# Redesigning a minibinder against RNase H

The target is RNase H: MTRATVITDASFCDRTKAAGWAAWVRIDGMAEPIKRYGSFSDAVSTSSEAEKKAALNGIWIAAQYGATEILLQSDCLAVVHLIDGTTKKRAPLDQWHRWCASIGILGLDLKSRHVRGHTSKKDARSHVNRWCDKHANKARMGKA

The starting binder: MKLEDLSKKQIKAVRKLFFKFTKELRDKGIDDFSIFYKMFDEFLKNLSKSDDFEEVLKKQKKIAKKFLK

Computed backbone of the complex, before any changes:
């Protein structure tokens, strides 16, 4: 029973289809958060798709480090709704629900919270959100 | 077979396999969830073609080992 907080962001260019992701993962009991960013191994077609993939990467990184209860925080409502849908016992209707169902085999307790993006507050969450935005953009531009 | 046809013990065995695979990918520095999804999707395809769960599970373990080489 290890809890994690996961904060993610993505960056996507409509013109070029270039995309990047970043994830900040705090696992209870670990001294330092896990920070990861990069490109995607598969093509990404929309900004919403990039955000969903970033969230799934963050959740999966938490699982890689032993988390079993995961709170995902995102400013993207599509991501929040996707995660909420995976906690309901319904048949997947599209590829995104199949991706979330594959996480279901790990038996993770997933929750999500919609948070505001682009704040100027100096609290810890806003600092983490800015870190994620910066590194998702860096990854999209190829400066990983 | 389908995933919903599996017993609790069978689901536990699949979970153990995919947790192990997840940790092995961590050791290789692989962060992209799509790699996990593709491996799981392959398992589902193999399961759909068989009524012998233990054979499918054994096959999936070999596939995971080969991928990790």
């Amino acid at each position: 029973m290890t809890r994690a907080t996961v904060i993610t962001d993505a960056s996507f260019c409509d013109r070029t289809k270039a995309a990047g992701w970043a994830a900040w993962v705090r696992i209870d009991g670990m001294a330092e958060p896990i920070k990861r960013y990069g490109s995607f191994s598969d093509a990404v077609s929309t900004s919403s798709e990039a955000e969903k993939k970033a969230a799934l990467n963050g959740i999966w990184i938490a699982a890689q480090y032993g988390a079993t209860e995961i709170l995902l925080q995102s400013d993207c409502l599509a991501v929040v709704h996707l995660i909420d849908g995976t906690t309901k016992k319904r048949a997947p209707l599209d590829q995104w629900h199949r991706w979330c169902a594959s996480i279901g085999i790990l038996g993770l307790d997933l929750k999500s919270r919609h948070v505001r993006g682009h704040t100027s507050k100096k609290d810890a969450r806003s600092h983490v959100n800015r870190w994620c935005d910066k590194h998702a953009n860096k990854a999209r531009m190829g400066k990983a | 077979m389908k995933l919903e046809d599996l017993s609790k013990k069978q689901i536990k065995a699949v979970r153990k396999l995919f947790f192990k695979f997840t940790k092995e990918l961590r050791d290789k520095g692989i962060d992209d969830f799509s790699i996990f999804y593709k491996m799981f999707d392959e398992f589902l395809k193999n399961l759909s073609k068989s009524d012998d769960f233990e054979e499918v599970l054994k096959k999936q373990k070999k596939i995971a080992k080969k991928f990790l080489k």

All structures and outcomes here are computed predictions, not measurements.

## Round 1: S34A/Y37L

The S34A/Y37L variant is predicted to engage the target less strongly than the baseline, the starting design. Both positions lie in the binder's second helix. Ala34 cannot keep the serine's hydrogen bond to target Ser41, and Leu37 packs against target Arg98 and Trp99 without the tyrosine's bond to Arg98. Either loss could matter, and the baseline stays.

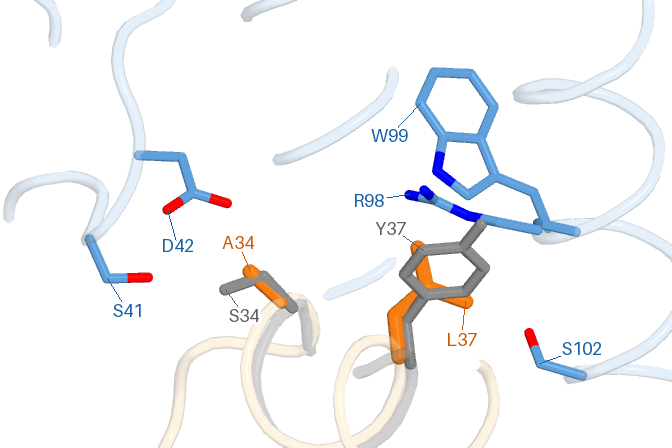
S34A and Y37L near target Ser41, Arg98 and Trp99, with old side chains gray, new ones orange and target residues blue. Here and below, any dashes link polar atoms that lie close in one sampled model; the text follows the consensus of the predictions, so the two can differ.

## Round 2: F36L

It seems from the prediction that F36L is highly unfavorable to binding. Phe36, in the second helix, spans target Trp60, Ser102 and Leu106, whereas leucine reaches only Trp60. Hydrogen bonds to target Gln64 and Arg98 disappear elsewhere too. I infer that the broad ring fills a space the smaller side chain cannot.

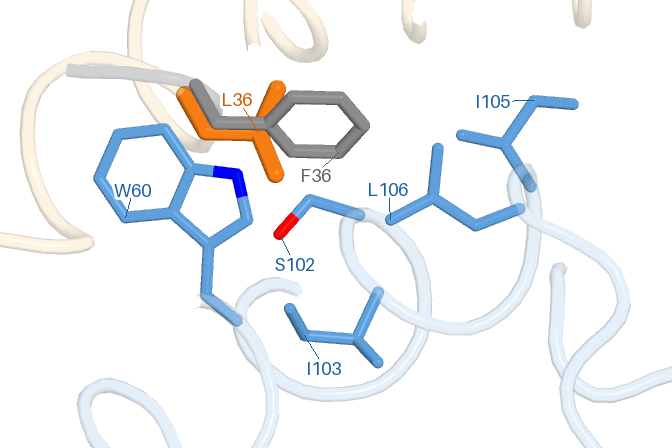
F36L with target Trp60, Ser102 and Leu106.

## Round 3: S34H/K38R

Carrying S34H/K38R, the binder is impaired in predicted binding. His34 trades the hydrogen bond to target Ser41 for packing on Asp42 and Trp99. One helical turn along, Lys38 forms a salt bridge with target Asp42, but arginine finds no steady partner despite its matching charge. Binder Tyr37 also lets go of target Arg98, so the new packing may not repay the polar contacts lost.

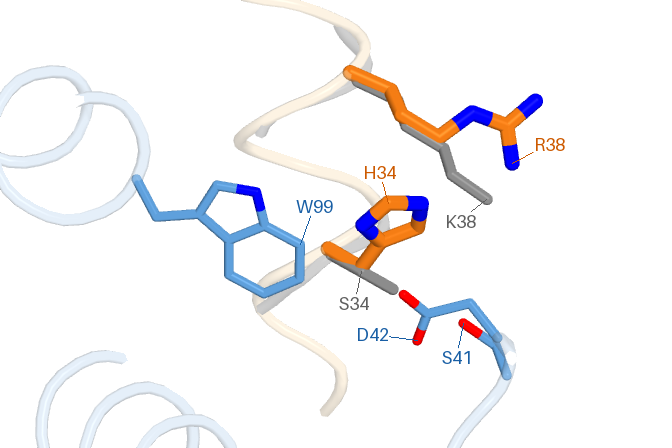
S34H and K38R beside target Ser41, Asp42 and Trp99.

## Round 4: R15Y/R26V/F36W

The short version for R15Y/R26V/F36W: likely much worse binding. In the baseline's first helix, Arg15 and Arg26 hydrogen-bond to the target backbone at Ile105 and Gln64, respectively. The replacements remove both arginines and enlarge the ring at 36. The variant cannot be placed reliably on the target, so there are no new contacts to interpret.

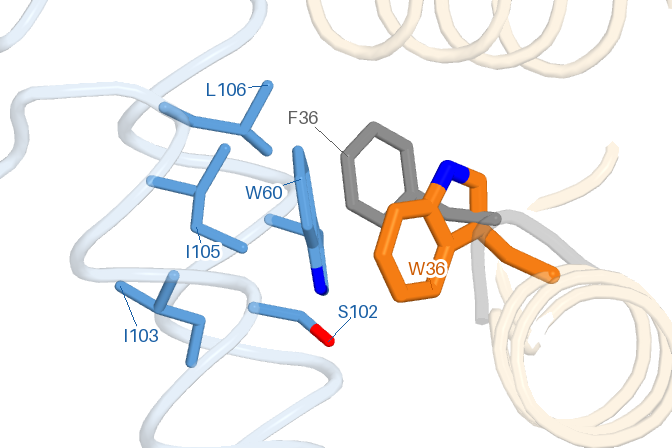
F36W with target Trp60, Ser102, Ile105 and Leu106.

## Round 5: F19L/T22S/Y37L

In the presence of F19L/T22S/Y37L, modelled binding appears enhanced, and this becomes the baseline. In the first helix, Leu19 keeps the phenylalanine's contact with target Leu106. Ser22 keeps the threonine's hydrogen bond to target Trp60, and its backbone now bonds to Gln64. Leu37 rests on target Trp99, giving up Arg98.

Binder Ile30 also gains contact with target Trp60, and binder Arg15 with target Gly107. Smaller side chains may let the binder settle closer, though no single replacement can take the credit.

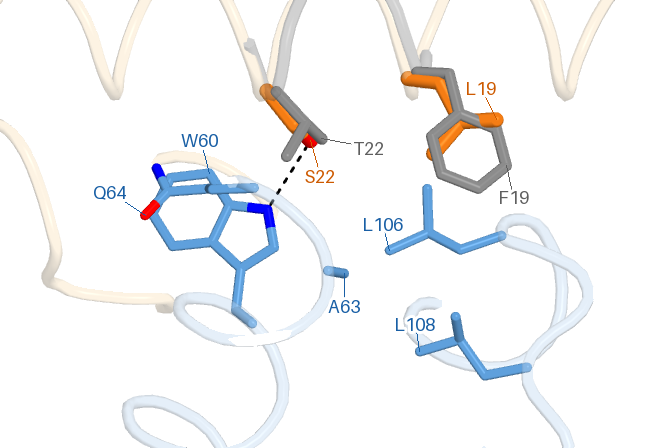
F19L and T22S near target Trp60, Gln64 and Leu106.

## Round 6: L25I

The binder with L25I is predicted to underperform the baseline by a wide margin. Either side chain at this first-helix position touches target Trp60, but with isoleucine, binder Ser22 and Ile30 stop packing on that ring. Isoleucine branches right next to the backbone, and that bulk plausibly disturbs how its neighbors fit.

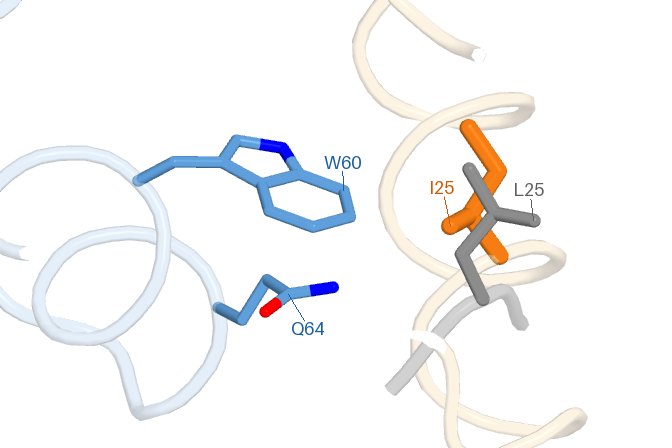
L25I beside target Trp60 and Gln64.

## Round 7: V14Y/D31I/F36Y

The V14Y/D31I/F36Y variant is expected to engage the target less strongly than the baseline. Tyr14, in the first helix, extends the valine's contact from target Ile105 to Leu106. Ile31, in the loop between the helices, adds target Arg36 to Trp21 and Ile61. Tyr36 hydrogen-bonds to target Ser102 but leaves Leu106.

Meanwhile, binder Ser22 loses its bond to target Trp60, and binder Leu19 its contact with target Leu106. The added bulk seems to displace useful contacts as it makes new ones.

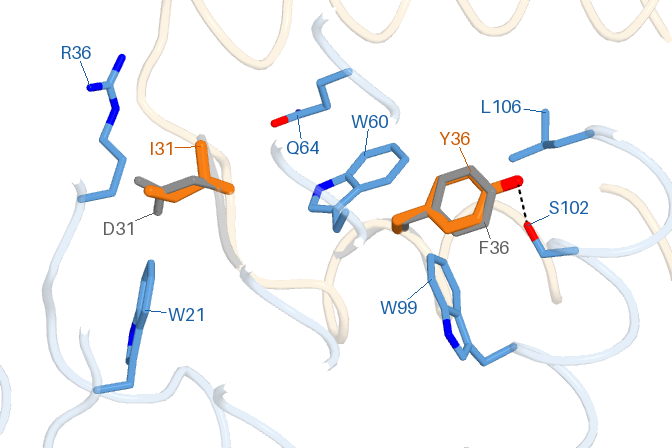
D31I and F36Y with target Trp21, Arg36, Trp60, Ser102 and Leu106.

## Round 8: F33T/I35D

It seems that F33T/I35D, placed in the baseline, is very unfavorable to predicted binding. Phe33 opens the second helix, lying against target Leu56, Asn57 and Trp60. Threonine adds a hydrogen bond to Asn57 but no longer reaches Leu56. Ile35 only grazes target Ser41, and aspartate makes no lasting contact. The binder's loop also loses its hold on target Trp60, Ile61 and Gln64. I suspect the missing ring, though Asp35 could contribute.

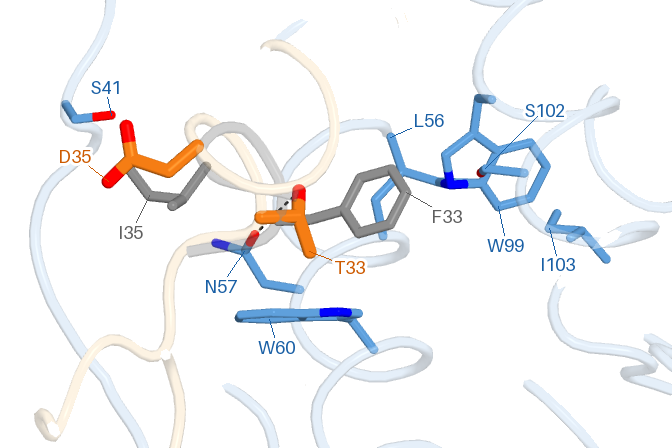
F33T and I35D near target Ser41, Leu56, Asn57 and Trp60.

## Round 9: L37A

Carrying L37A, the binder is severely impaired in computed binding. Alanine still touches target Trp99, and binder Phe33 and Ser34 now meet that ring too, but binder Ile30 and Phe40 lose target Trp60 and Ala101, respectively. A methyl group probably covers too little of Trp99 and lets the second helix shift.

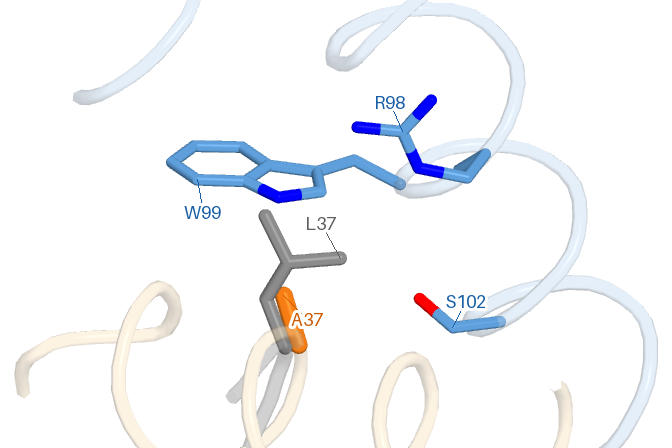
L37A with target Arg98, Trp99 and Ser102.

## Round 10: R26L/K38R

The short version for R26L/K38R: likely worse binding. Leu26 preserves the packing on target Gln64 and Tyr65 but cannot hydrogen-bond to the Gln64 backbone as arginine does. Arg38 keeps the salt bridge to target Asp42 this time, while binder Ser34 loses its bond to target Ser41. The missing bond from position 26 is a reasonable suspect, though it is not tested alone.

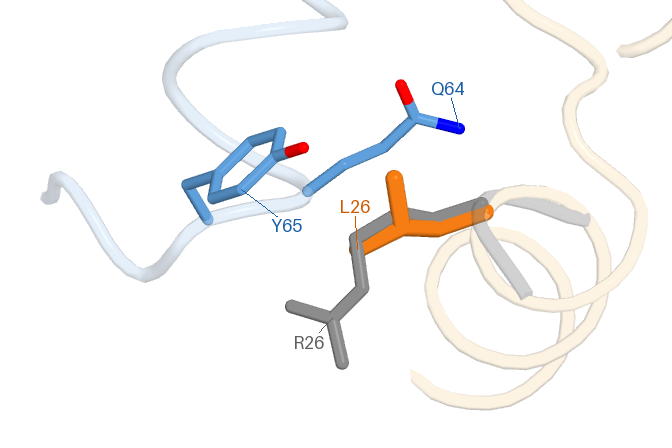
R26L beside target Gln64 and Tyr65.

## Round 11: S22T/R26K/D32N

In the presence of S22T/R26K/D32N, predicted binding appears greatly diminished. Thr22 packs on target Trp60 and Gln64 without the hydrogen bonds seen with serine, although threonine does bond to Trp60 in the starting design. Lys26 keeps the charge but misses the target's Gln64 backbone. In the loop, Asp32 bonds to both the side chain and backbone of target Ser41, which asparagine merely brushes. The salt bridge from binder Lys38 goes too. These conservative replacements together seem to upset a precise polar geometry.

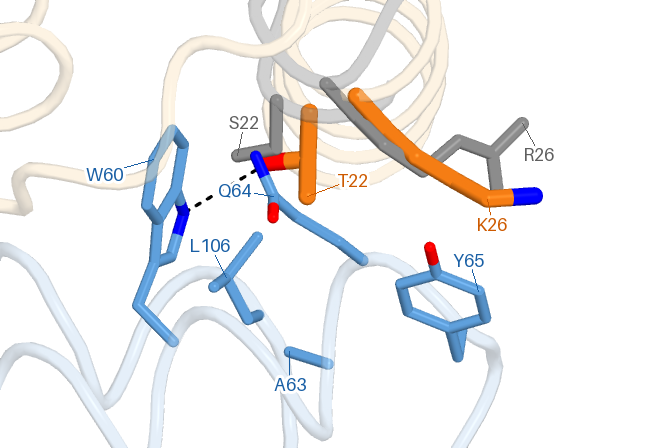
S22T and R26K with target Trp60, Gln64 and Tyr65.

## Round 12: F33L/K38N

The binder with F33L/K38N falls far short of the baseline in the prediction. Leu33 keeps the backbone bond to target Asn57 and packs on Leu56, Trp60 and Trp99, but no longer on Asn57. Asn38 swaps the salt bridge with target Asp42 for a hydrogen bond to Arg98. Farther off, binder Arg15 and Ile30 lose packing, suggesting a shifted pose that either replacement could cause.

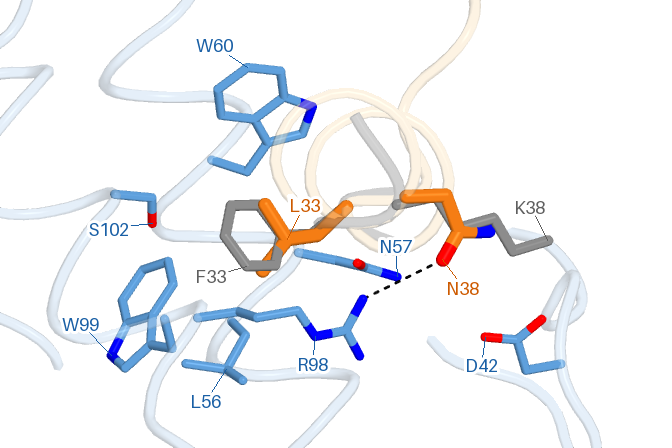
F33L and K38N among target Asp42, Leu56, Asn57, Trp60 and Arg98.

## Round 13: L3Y/R26L

The L3Y/R26L variant is predicted to engage the target far less strongly than the baseline. Leu3, near the binder's N-terminus, only skims target Ile105, while replacing Arg26 again removes the side chain that bonds to target Gln64. No trustworthy bound arrangement emerges, so contacts cannot explain the size of the drop.

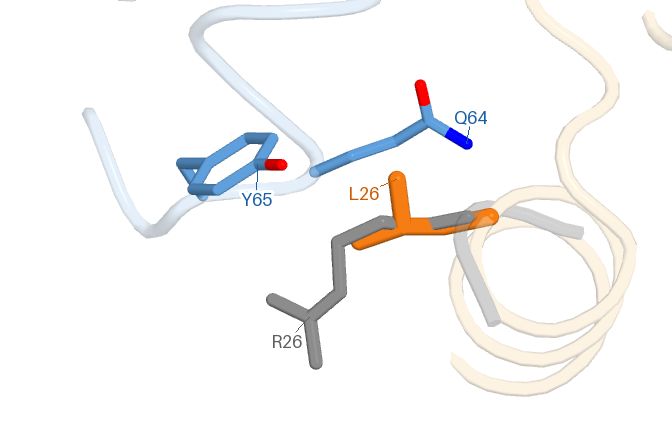
R26L with target Gln64 and Tyr65.

## Round 14: R26F/D31Q

It seems that R26F/D31Q is strongly unfavorable to modelled binding. Phe26 packs on target Ile61 and Gln64, giving up Tyr65 and the backbone hydrogen bond. Gln31 keeps target Trp21 but trades Ile61 for Arg36. Every variant so far without binder Arg26 has fared worse, which points to its long, hydrogen-bonding side chain, although each carries other replacements.

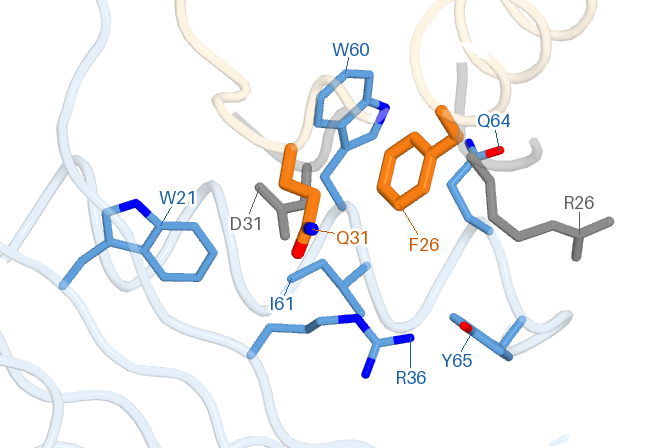
R26F and D31Q near target Trp21, Arg36, Ile61, Gln64 and Tyr65.

## Round 15: S34A

Carrying S34A alone, the binder is improved in predicted binding and becomes the baseline. The hydrogen bond to target Ser41 goes, leaving only glancing contact with Ser41, Asp42 and Trp99. The contacts do not explain the gain, though alanine's preference for helices might.

Notice that Ala34 and Leu37, unfavorable together in round 1, are now both in the baseline. The difference is F19L/T22S, so the surrounding sequence evidently matters.

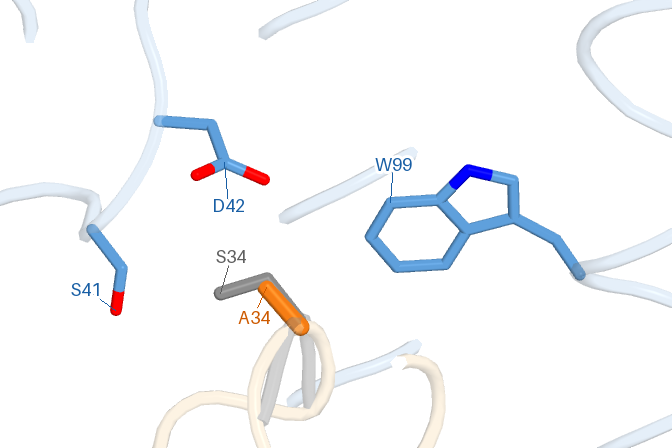
S34A beside target Ser41, Asp42 and Trp99.

## Round 16: L19A/S22P/F33L

The short version for L19A/S22P/F33L: likely far worse binding. Ala19 hardly reaches target Leu106. Pro22 packs on target Trp60, Gln64 and Leu106, but loses the bond to Trp60 and may strain the first helix. Phe33 in this baseline also reaches target Trp99, Ser102 and Ile103; leucine keeps only Leu56 and Trp60 and drops the backbone bond to Asn57. Any of these changes could be costly.

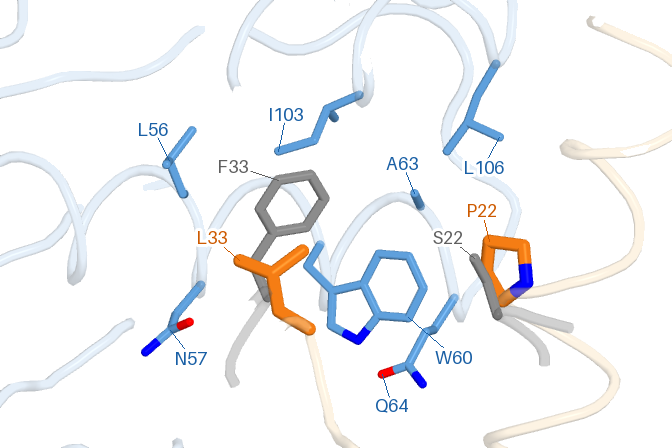
S22P and F33L with target Leu56, Asn57, Trp60, Gln64 and Leu106.

## Round 17: F36L

In the presence of F36L, computed binding appears sharply diminished, as in round 2. Leucine again keeps target Trp60 and loses Ser102 and Leu106. Binder Arg26 also gives up its bond to target Gln64 and comes close to the like-charged target Arg36. The same result in two backgrounds argues that this site needs the reach of phenylalanine.

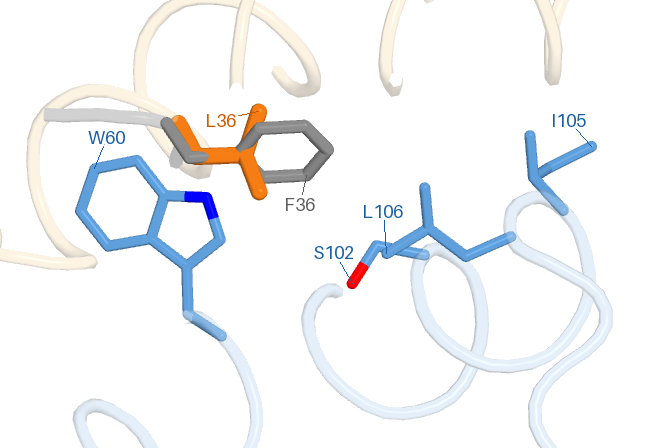
F36L near target Trp60, Ser102 and Leu106.

## Round 18: L25A/D31S

The binder with L25A/D31S is predicted to outbind the baseline and replaces it. Both smaller residues keep their partners: target Trp60 for Ala25, and target Trp21 and Ile61 for Ser31. Binder Phe21 now packs on target Trp60 and binder Phe18 on target Ile105, though binder Phe33 leaves target Ser102.

Less bulk at 25 may let the first helix approach more closely, which would also fit the result with branched isoleucine in round 6. Ser31 removes a charge as well, however, and the two effects cannot be separated.

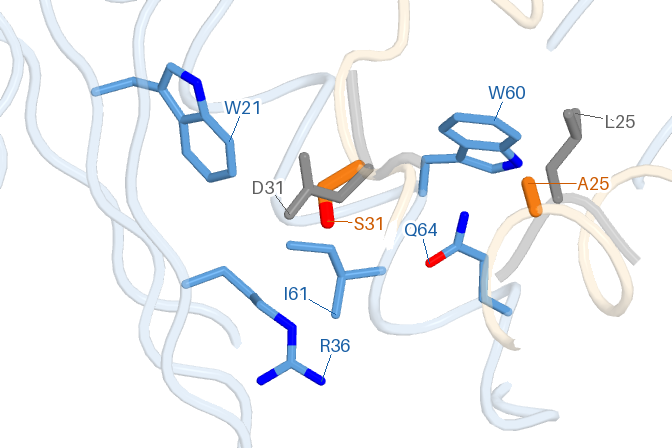
L25A and D31S with target Trp21, Trp60 and Ile61.

## Round 19: F21Y/F53L/Q60N

The F21Y/F53L/Q60N variant is predicted to engage the target about as strongly as the baseline, which stays. Tyr21 loses the phenylalanine's contact with target Trp60, while binder Ser22 gains packing on target Gln64. Binder positions 53 and 60, in the third helix, have no steady contact before or after. The ring contact from position 21 therefore looks dispensable, or is offset.

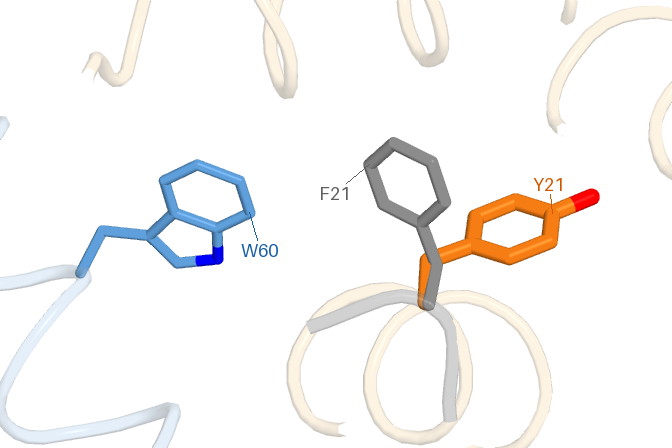
F21Y beside target Trp60.

## The final design and what RNase H wants

The best design comes from round 18 and carries F19L/T22S/L25A/D31S/S34A/Y37L. Its interface is confidently modelled, and its predicted binding is far better than at the start.

Its sequence: MKLEDLSKKQIKAVRKLFLKFSKEARDKGISDFAIFLKMFDEFLKNLSKSDDFEEVLKKQKKIAKKFLK

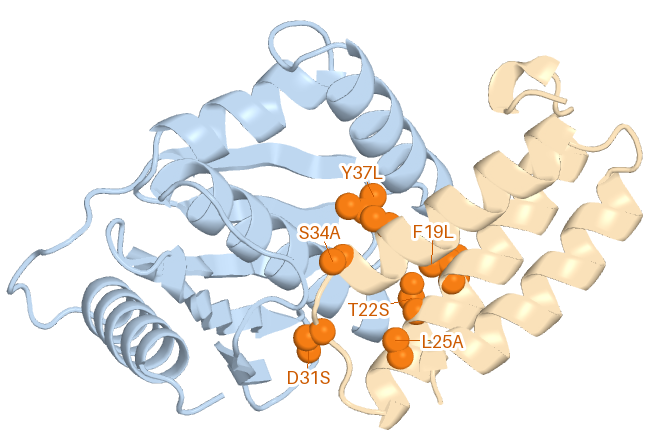
The final complex, with the target pale blue, the binder pale orange and side chains that differ from the start as orange spheres.

The predictions favor a hydrophobic core built around target Trp60 and the helix running from Trp99 to Leu106. On the binder, that means phenylalanine at 33 and 36 and a side chain of leucine's size at 37, with the evidence most direct at 36 and 37. Binder Val14, Phe18, Leu19 and Phe40 extend the nonpolar cover over target Ile105 and Leu106.

They also favor small residues at binder positions 22, 25, 31 and 34: a serine that bonds to target Trp60, then alanine, serine and alanine. Of these, only Ala34 shows its benefit in isolation.

Around the core, the favored designs keep specific polar pairs. Binder Arg15 and Arg26 bond to the target backbone at Ile105 and Gln64, binder Asp32 to target Ser41, and binder Lys38 to target Asp42. The backbones of binder Ile30 and Phe33 bond to target Gln64 and Asn57, and in the final design binder Asp41 pairs with target Arg98.

The predictions argue against shrinking the side chains at 33, 36 or 37, or placing isoleucine at 25. More tentatively, since these changes came in combination, they discourage replacing Arg26, Asp32 or Lys38, even with close chemical relatives.